The target is a bacterial phosphoesterase.

Target sequence: MSAEEPRTARIGVISDTHGHLGAEALEALAGVDHIIHAGDIGNPSILMELEAIAPVTAVLGNGDSALAVFGLRAVERVVVAGIRFLVVHIPADVVRRQDVDVIVVGHTHRPQVRRDDGVLYVNPGSPSRSRGDGHTIALIDIVDGRADARIVPLDRA

Starting nanobody, numbered sequentially along its chain: QVQLVESGGGVVQTGDSLMLSCTVSGHISSRSAMGWFRQTPRKQREFVAAISGRGIVTIYGNSVKGRFTVSRDNAKNMVYLRMNSLKPEDTAVYFCAVLEGASVLNRPPESYQYWGQGTQVTVSS

Predicted starting complex, target first:
Amino acid sequence: MSAEEPRTARIGVISDTHGHLGAEALEALAGVDHIIHAGDIGNPSILMELEAIAPVTAVLGNGDSALAVFGLRAVERVVVAGIRFLVVHIPADVVRRQDVDVIVVGHTHRPQVRRDDGVLYVNPGSPSRSRGDGHTIALIDIVDGRADARIVPLDRA
Amino acid sequence: QVQLVESGGGVVQTGDSLMLSCTVSGHISSRSAMGWFRQTPRKQREFVAAISGRGIVTIYGNSVKGRFTVSRDNAKNMVYLRMNSLKPEDTAVYFCAVLEGASVLNRPPESYQYWGQGTQVTVSS
């Protein structure tokens, strides 16, 4: 046994695509090691486009009942480069746990990054359906066991 | 021709550790994920763990989280499942499987393209 889990990674974080994924979003995701989609995917073509870039972890949003055939669940836990993620679409559905480093949500279409009691909270907003905060995704960088997030605007000012 | 062979199964006591190995022969994409599943009589295959092609992403079933670790050695075409703190409920036939491509890792067993024949793990009281 000699394989070790890598300690650095870049993660693309996207949500609320609602069946539309533009070139700017794909360009912003280029080169990431993993993609998290926090729900309201819209149709399966979104998953196929994202899978061309990197492996995808996805959850069902409130509008995604037809996508359950892909085995997607409403809540997902994933480990990336040693960092423990909880992914759930609706912020109110979050159940905080001591074994979680990062919580990723969607639903509101409003980007947010904050850290509370050592847990990083990320809502990437929406790349296609703005509610006043522009079109966005998020990027999470993992370096030396620490995850940090930033919102990436897709629209020009 | 892709073939998967599991090994390392056996009879152990509650609380013991065991490591399963899966040898992959034939051509699969370097981006392919690997999964572990288990099955008891009269039940559907239960998801245990999956690991991405590059090995940086892992996902675990709720019943094994914190106790099992999946890993892979791509140079040797091997996938491993280390099982700690074994319980009688972990008794099952364990299967490794290949999910081709950079696909969504949380897929049901019907999405996996290649399967091994399984190895029995029995955990006695």
């Amino acid at each position: 046994m000699s394989a070790e889990e890598p300690r650095t990674a870049r993660i693309g974080v996207i949500s609320d695509t609602h069946g539309h994924l533009g070139a700017e979003a794909l360009e912003a995701l280029a080169g990431v090691d993993h993609i998290i989609h926090a729900g309201d995917i819209g149709n399966p073509s979104i998953l196929m486009e994202l899978e061309a870039i990197a492996p995808v972890t996805a959850v069902l949003g409130n509008g995604d009942s037809a996508l359950a055939v892909f085995g997607l669940r409403a809540v997902e836990r994933v480990v990336v480069a040693g960092i423990r993620f909880l992914v759930v679409h609706i912020p109110a559905d979050v159940v905080r746990r001591q074994d979680v480093d990062v919580i990723v949500v969607g639903h509101t279409h409003r980007p947010q990054v904050r850290r509370d009691d050592g847990v990083l909270y990320v809502n990437p907003g929406s790349p296609s359906r703005s509610r006043g905060d522009g079109h966005t995704i998020a990027l999470i960088d993992i370096v030396d066991g620490r995850a940090d997030a930033r919102i990436v605007p897709l629209d020009r000012a | 021709q892709v073939q998967l062979v599991e090994s390392g199964g056996g009879v152990v006591q509650t609380g013991d550790s065991l490591m399963l190995s899966c040898t992959v022969s034939g051509h699969i994409s370097s981006r392919s994920a690997m999964g572990w599943f288990r099955q008891t009589p009269r039940k559907q295959r239960e998801f245990v763990a999956a690991i991405s092609g590059r090995g940086i992403v892992t996902i675990y079933g709720n019943s094994v989280k914190g106790r099992f670790t999946v890993s892979r050695d791509n140079a040797k075409n091997m996938v491993y499942l280390r099982m700690n703190s074994l319980k009688p409920e972990d008794t099952a036939v364990y299967f490794c499987a290949v999910l081709e491509g950079a696909s969504v890792l949380n897929r049901p067993p019907e999405s996996y393209q290649y399967w091994g024949q399984g190895t029995q793990v029995t955990v006695s009281s």

Nothing here was measured in a laboratory: every structure and outcome is a computed prediction.

The first mutant combines T58→S and S111→A. The binder's T58, in CDR2, forms a backbone hydrogen bond with target V79, while S111, in CDR3, has no steady contact. The variant is predicted to engage the target more strongly than the starting design, and it becomes the parent sequence. S58 keeps the backbone bond, A111 makes no lasting contact, and binder R107 loses its salt bridge to target E51. These contacts do not explain the gain.

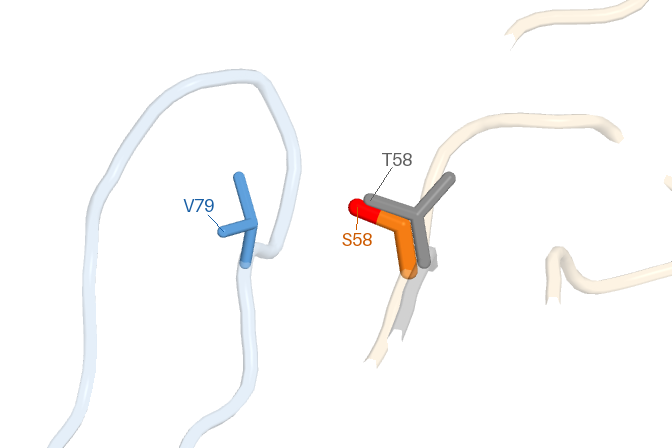
T58→S beside target V79, with the old side chain gray, the new one orange and target residues blue. The close-ups each come from a single predicted structure, whose polar contacts are dashed; the text counts only contacts that most of the models share.

G101→R changes a CDR3 residue with no steady target contact. It leaves the predicted hold on the target far looser than that of the parent sequence, with no reliable pose. The loop may need glycine's small size or backbone freedom here.

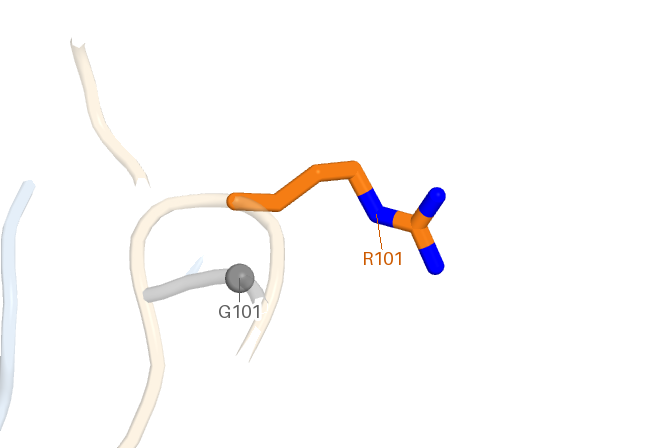
G101→R, with no target residue near enough to draw.

Next come I56→T, S103→I and R107→G. Binder I56 rests against target D33 and bonds to A81, backbone to backbone. Binder S103 grazes target E51, P55 and V56, and R107 grazes target F70. The modelled interface becomes far weaker, and the binder cannot be placed with confidence. Both CDR2 and CDR3 change, so no single mutation can be blamed.

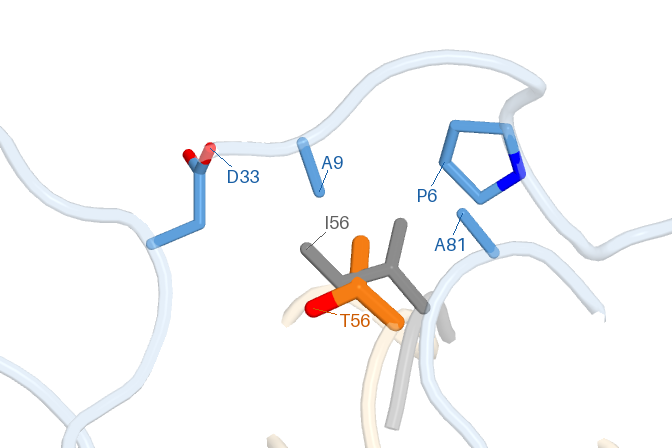
I56→T near target P6, A9, D33 and A81.

Another mutant carries R54→N, I56→L and V104→R. Binder R54 forms a salt bridge with target D33, I56 contacts target D33 and A81, and V104 lies against target V56. Together the mutations boost predicted binding, giving a new parent sequence. In a shifted pose, N54 only brushes D33, while L56 keeps its contacts and adds target P6 and A9. R104 forms a salt bridge with target E51, hydrogen-bonds to the F70 backbone and lies against L72. Arginine's reach and positive charge plausibly suit this site, though the three mutations share the credit.

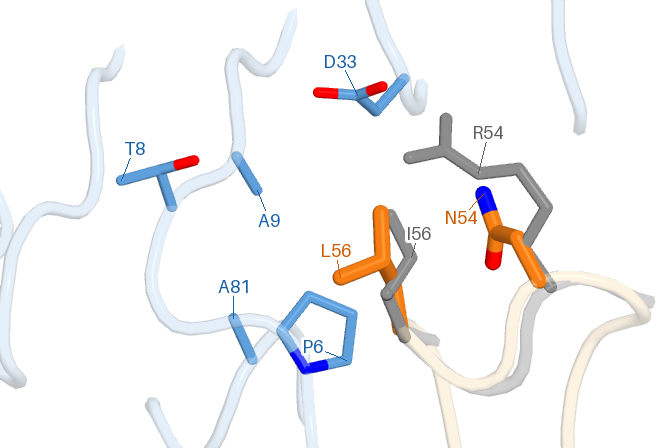
I56→L and R54→N near target P6, T8, A9, D33 and A81.

V57→D, I59→T and R104→N alter binder residues that touch, respectively, target H34 and V80, target V78, and target E51, F70 and L72. This variant's predicted binding falls far below that of the parent sequence, and no dependable pose emerges. Putting polar groups against the target's valines is probably costly, and asparagine cannot replace arginine's salt bridge.

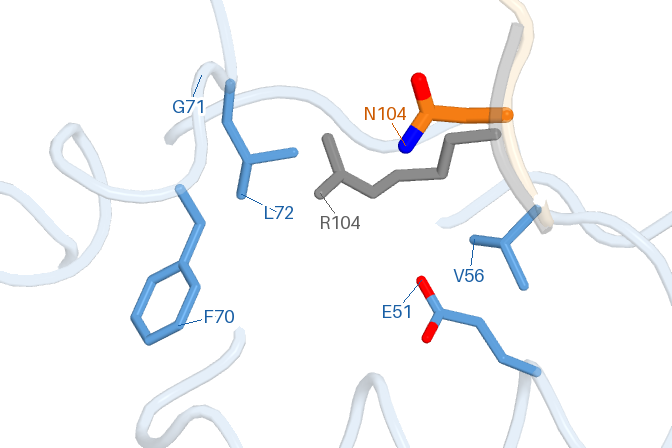
R104→N laid onto the parent's pose, near target E51, V56, F70 and L72.

S58→T and N106→H follow. Binder S58 makes the backbone bond to target V79, and N106, in CDR3, hydrogen-bonds to target R73 and E76. The variant is predicted to engage the target far less strongly than the parent sequence. T58 retains the backbone bond, while H106 bonds to and leans on R73 but loses E76. That loss may contribute, although threonine could also carry a cost.

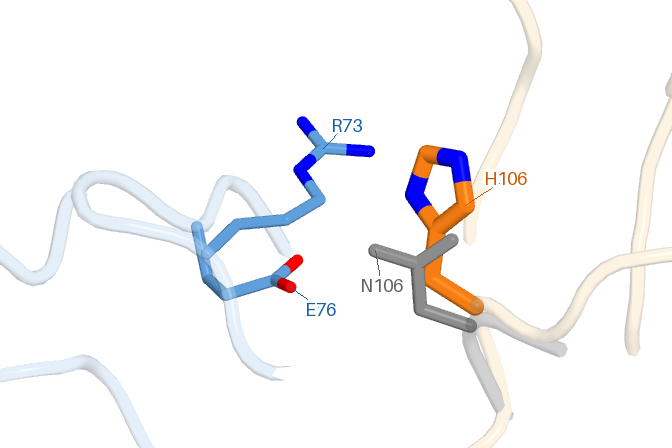
N106→H beside target R73 and E76.

The next mutant has N54→L, L56→I and S103→T. Binder N54 brushes target D33, L56 contacts target P6, A9, D33 and A81, and S103 now hydrogen-bonds to target E51 and the V56 backbone. The mutations leave the modelled hold far looser, with no trustworthy pose. Isoleucine and threonine both branch close to the backbone, which may crowd the main-chain bonds at these positions.

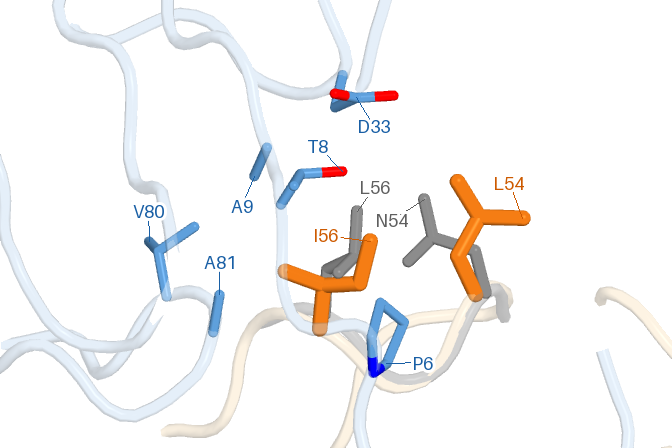
L56→I and N54→L laid onto the parent's pose, near target P6, A9, D33 and A81.

R31→G, S58→R and N106→L each replace a hydrogen-bonding residue. Binder R31, in CDR1, bonds to the backbone of target E51, S58 to that of V79, and N106 to target R73 and E76. Under these mutations the predicted interface becomes far weaker, and the pose is uncertain. Glycine and leucine offer no side-chain hydrogen bonds, and arginine may be too bulky for position 58.

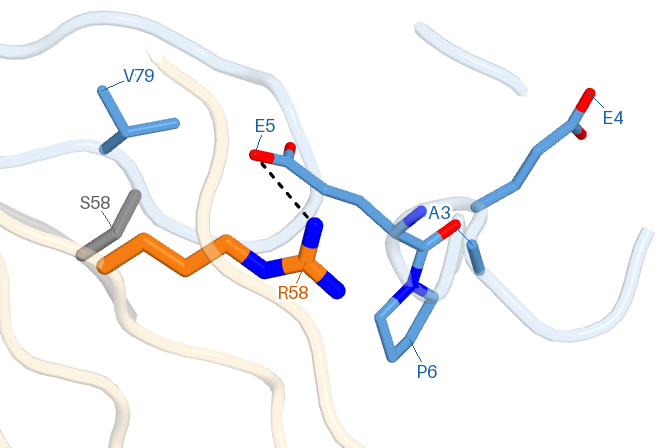
S58→R near target A3, E4, E5, P6 and V79.

I59→W, R104→L and N106→E change the binder residues facing target V78, the E51 region, and R73 and E76, respectively. The combination sharply reduces predicted binding and yields no reliable pose. Leucine cannot pair with E51, glutamate may be repelled by E76, and tryptophan may not fit against V78. Any of these could be responsible.

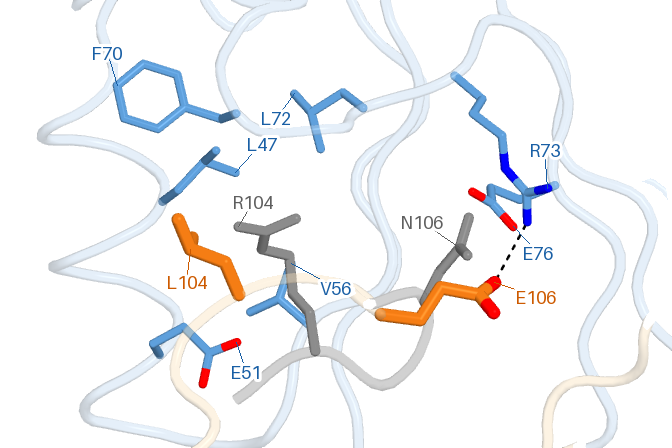
R104→L and N106→E near target E51, V56, F70, R73 and E76.

P108→D replaces a CDR3 proline that has no steady target contact in the parent sequence. The variant outperforms that parent in predicted binding and takes its place. D108 makes no steady contact either, but binder R104 now lies against target V56, and binder R107 against target R73, despite their like charges. The benefit is probably indirect: removing proline may let the loop settle differently, or the added negative charge may offset nearby arginines.

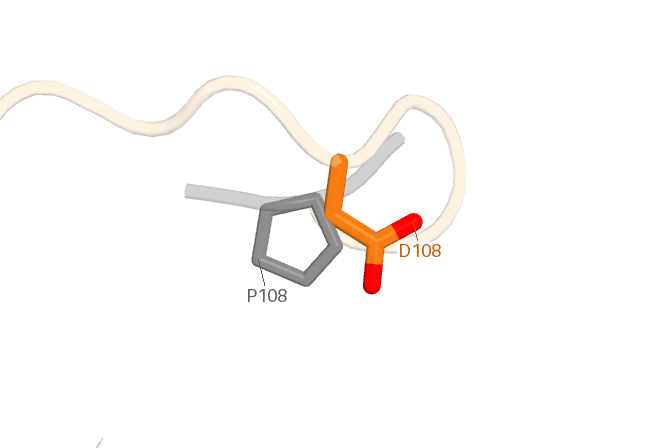
P108→D, with no target residue within drawing distance.

G55→L and L56→I alter neighbors in CDR2. Binder G55 skims target R7, and L56 contacts target D33 and A81. The variant is predicted to engage the target far less strongly than the parent sequence. The pose shifts, both new residues touch target P6, and I56 keeps the D33 and A81 contacts. Added contact is no guarantee of improvement, and losing glycine may strain the CDR2 turn.

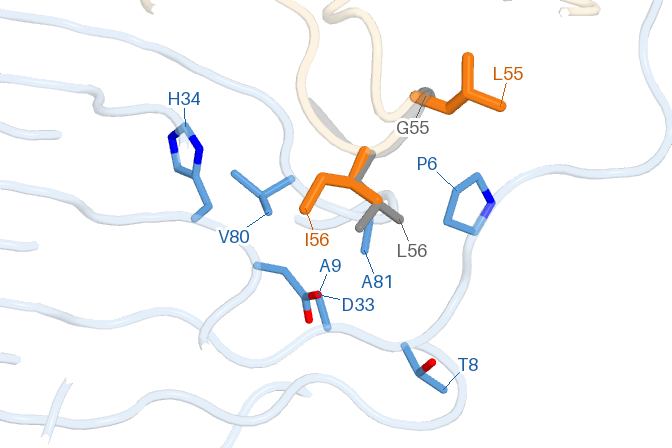
L56→I and G55→L near target P6, A9, D33 and A81.

L56→Y and R104→E change the binder's leucine at target D33 and A81 and its arginine at target E51, V56 and F70. They leave the predicted hold far looser, with no convincing pose. Glutamate would face E51 with a like charge, a likely source of repulsion, but the effect of tyrosine cannot be separated out.

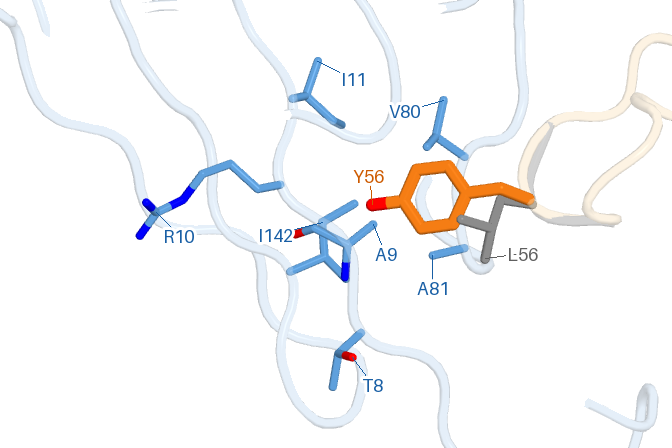
L56→Y laid onto the parent's pose, near target T8, A9, V80 and A81.

S58→T alone restores the original residue opposite target V79, to which binder S58 is bonded through its backbone. The modelled interface becomes weaker. The bond survives and binder L56 gains contact with target V80, but framework residue Y60 loses its contact with target V79. Threonine's extra methyl group may disturb how the strands lie together, which suggests that serine contributed to the first mutant's gain.

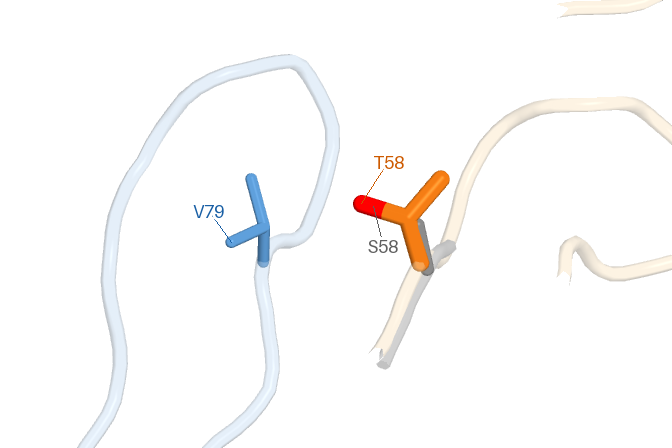
S58→T beside target V79.

N54→R and R104→S exchange one arginine for another. Binder N54 only grazes target D33, whereas R104 contacts target E51, V56 and F70. The pair greatly reduces predicted binding. In a shifted pose, R54 regains its salt bridge to D33, and S104 hydrogen-bonds to E51 and the V56 backbone, but binder S103 loses its own bond to that backbone. A salt bridge at D33 apparently cannot make up for the disruption around E51.

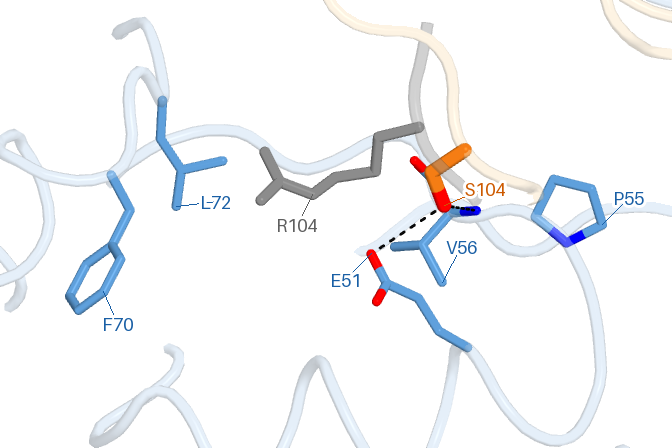
R104→S near target E51, P55, V56, F70 and L72.

L56→I, S58→T and R104→V return three binder positions to their starting residues, replacing those that contact target D33 and A81, V79, and the E51 region. The variant's predicted binding lags far behind that of the parent sequence. Both CDR2 backbone bonds persist and N54 gains a bond to the target's D33 backbone, but V104 hardly reaches the target. Binder Y60 loses target V79, and S103 loses its bond to target V56. The drop exceeds that of S58→T alone, implicating one or both of the other reversions.

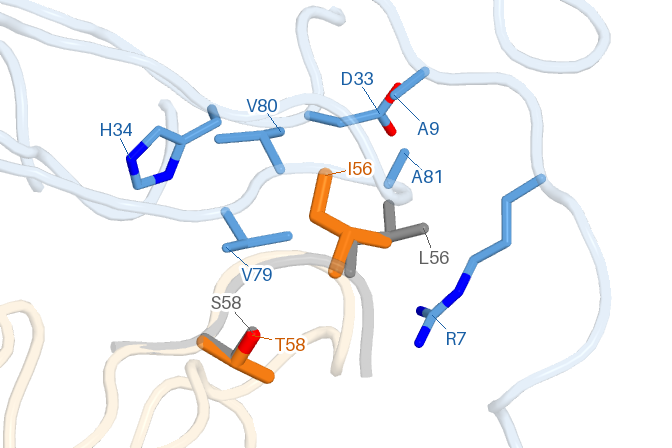
L56→I and S58→T near target D33, V79, V80 and A81.

L56→W, S58→E and R104→L act on the same three binder positions, facing target D33 and A81, V79, and E51. This variant is predicted to engage the target far less strongly than the parent sequence. W56 spreads across target R7, T8, A9, D33 and A81, and E58 forms a salt bridge with R7, but L104 retains only target V56. The extra CDR2 contacts seem unable to offset losing E51 and F70, or the larger side chains may impose their own cost.

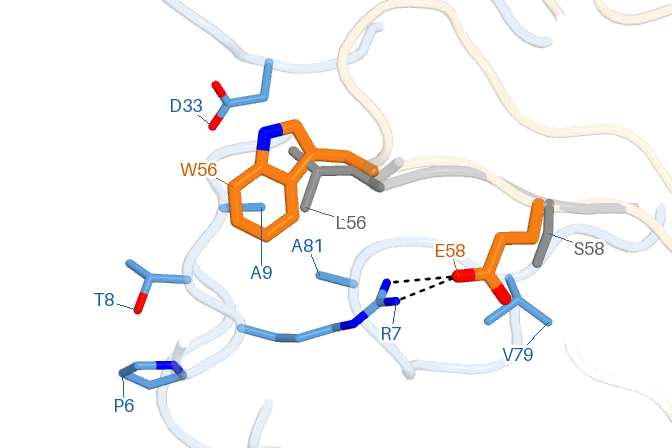
L56→W and S58→E near target R7, T8, A9, D33, V79 and A81.

The best design is the parent sequence established by P108→D, which also carries R54→N, I56→L, T58→S, V104→R and S111→A. Its modelled interface is confident, and its predicted binding is far better than that of the starting design.

Final sequence: QVQLVESGGGVVQTGDSLMLSCTVSGHISSRSAMGWFRQTPRKQREFVAAISGNGLVSIYGNSVKGRFTVSRDNAKNMVYLRMNSLKPEDTAVYFCAVLEGASRLNRDPEAYQYWGQGTQVTVSS

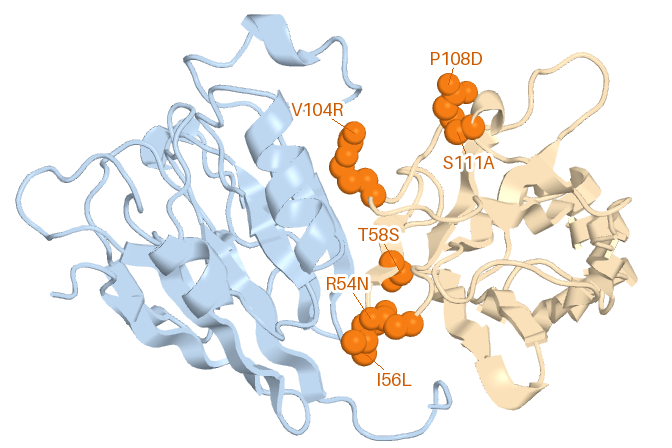
The final complex, with the target pale blue, the binder pale orange and side chains that differ from the start as orange spheres.

The predictions favor a binder that grips two neighboring patches. At the first, binder positions 56 and 58 pair their backbones with target A81 and V79. Leucine is favored at 56 and the small, unbranched serine at 58, while nonpolar surfaces on binder V57, I59 and Y60 cover target V80, V78 and V79.

At the second patch, binder S103 hydrogen-bonds to target E51 and the V56 backbone, and a long, positive arginine at 104 reaches both E51 and the F70 backbone. Every mutant that replaces this arginine fares far worse in the predictions, although each also carries other mutations. Binder R107 forms a salt bridge with target E76, and aspartate is preferred to proline at 108.

The predictions argue against arginine at 101 and threonine at 58. Less directly, since the evidence comes from combined mutations, they disfavor losing G55 or N106, placing polar residues at 57 and 59, putting negative charge opposite target E51, and enlarging CDR2 side chains merely to add contacts.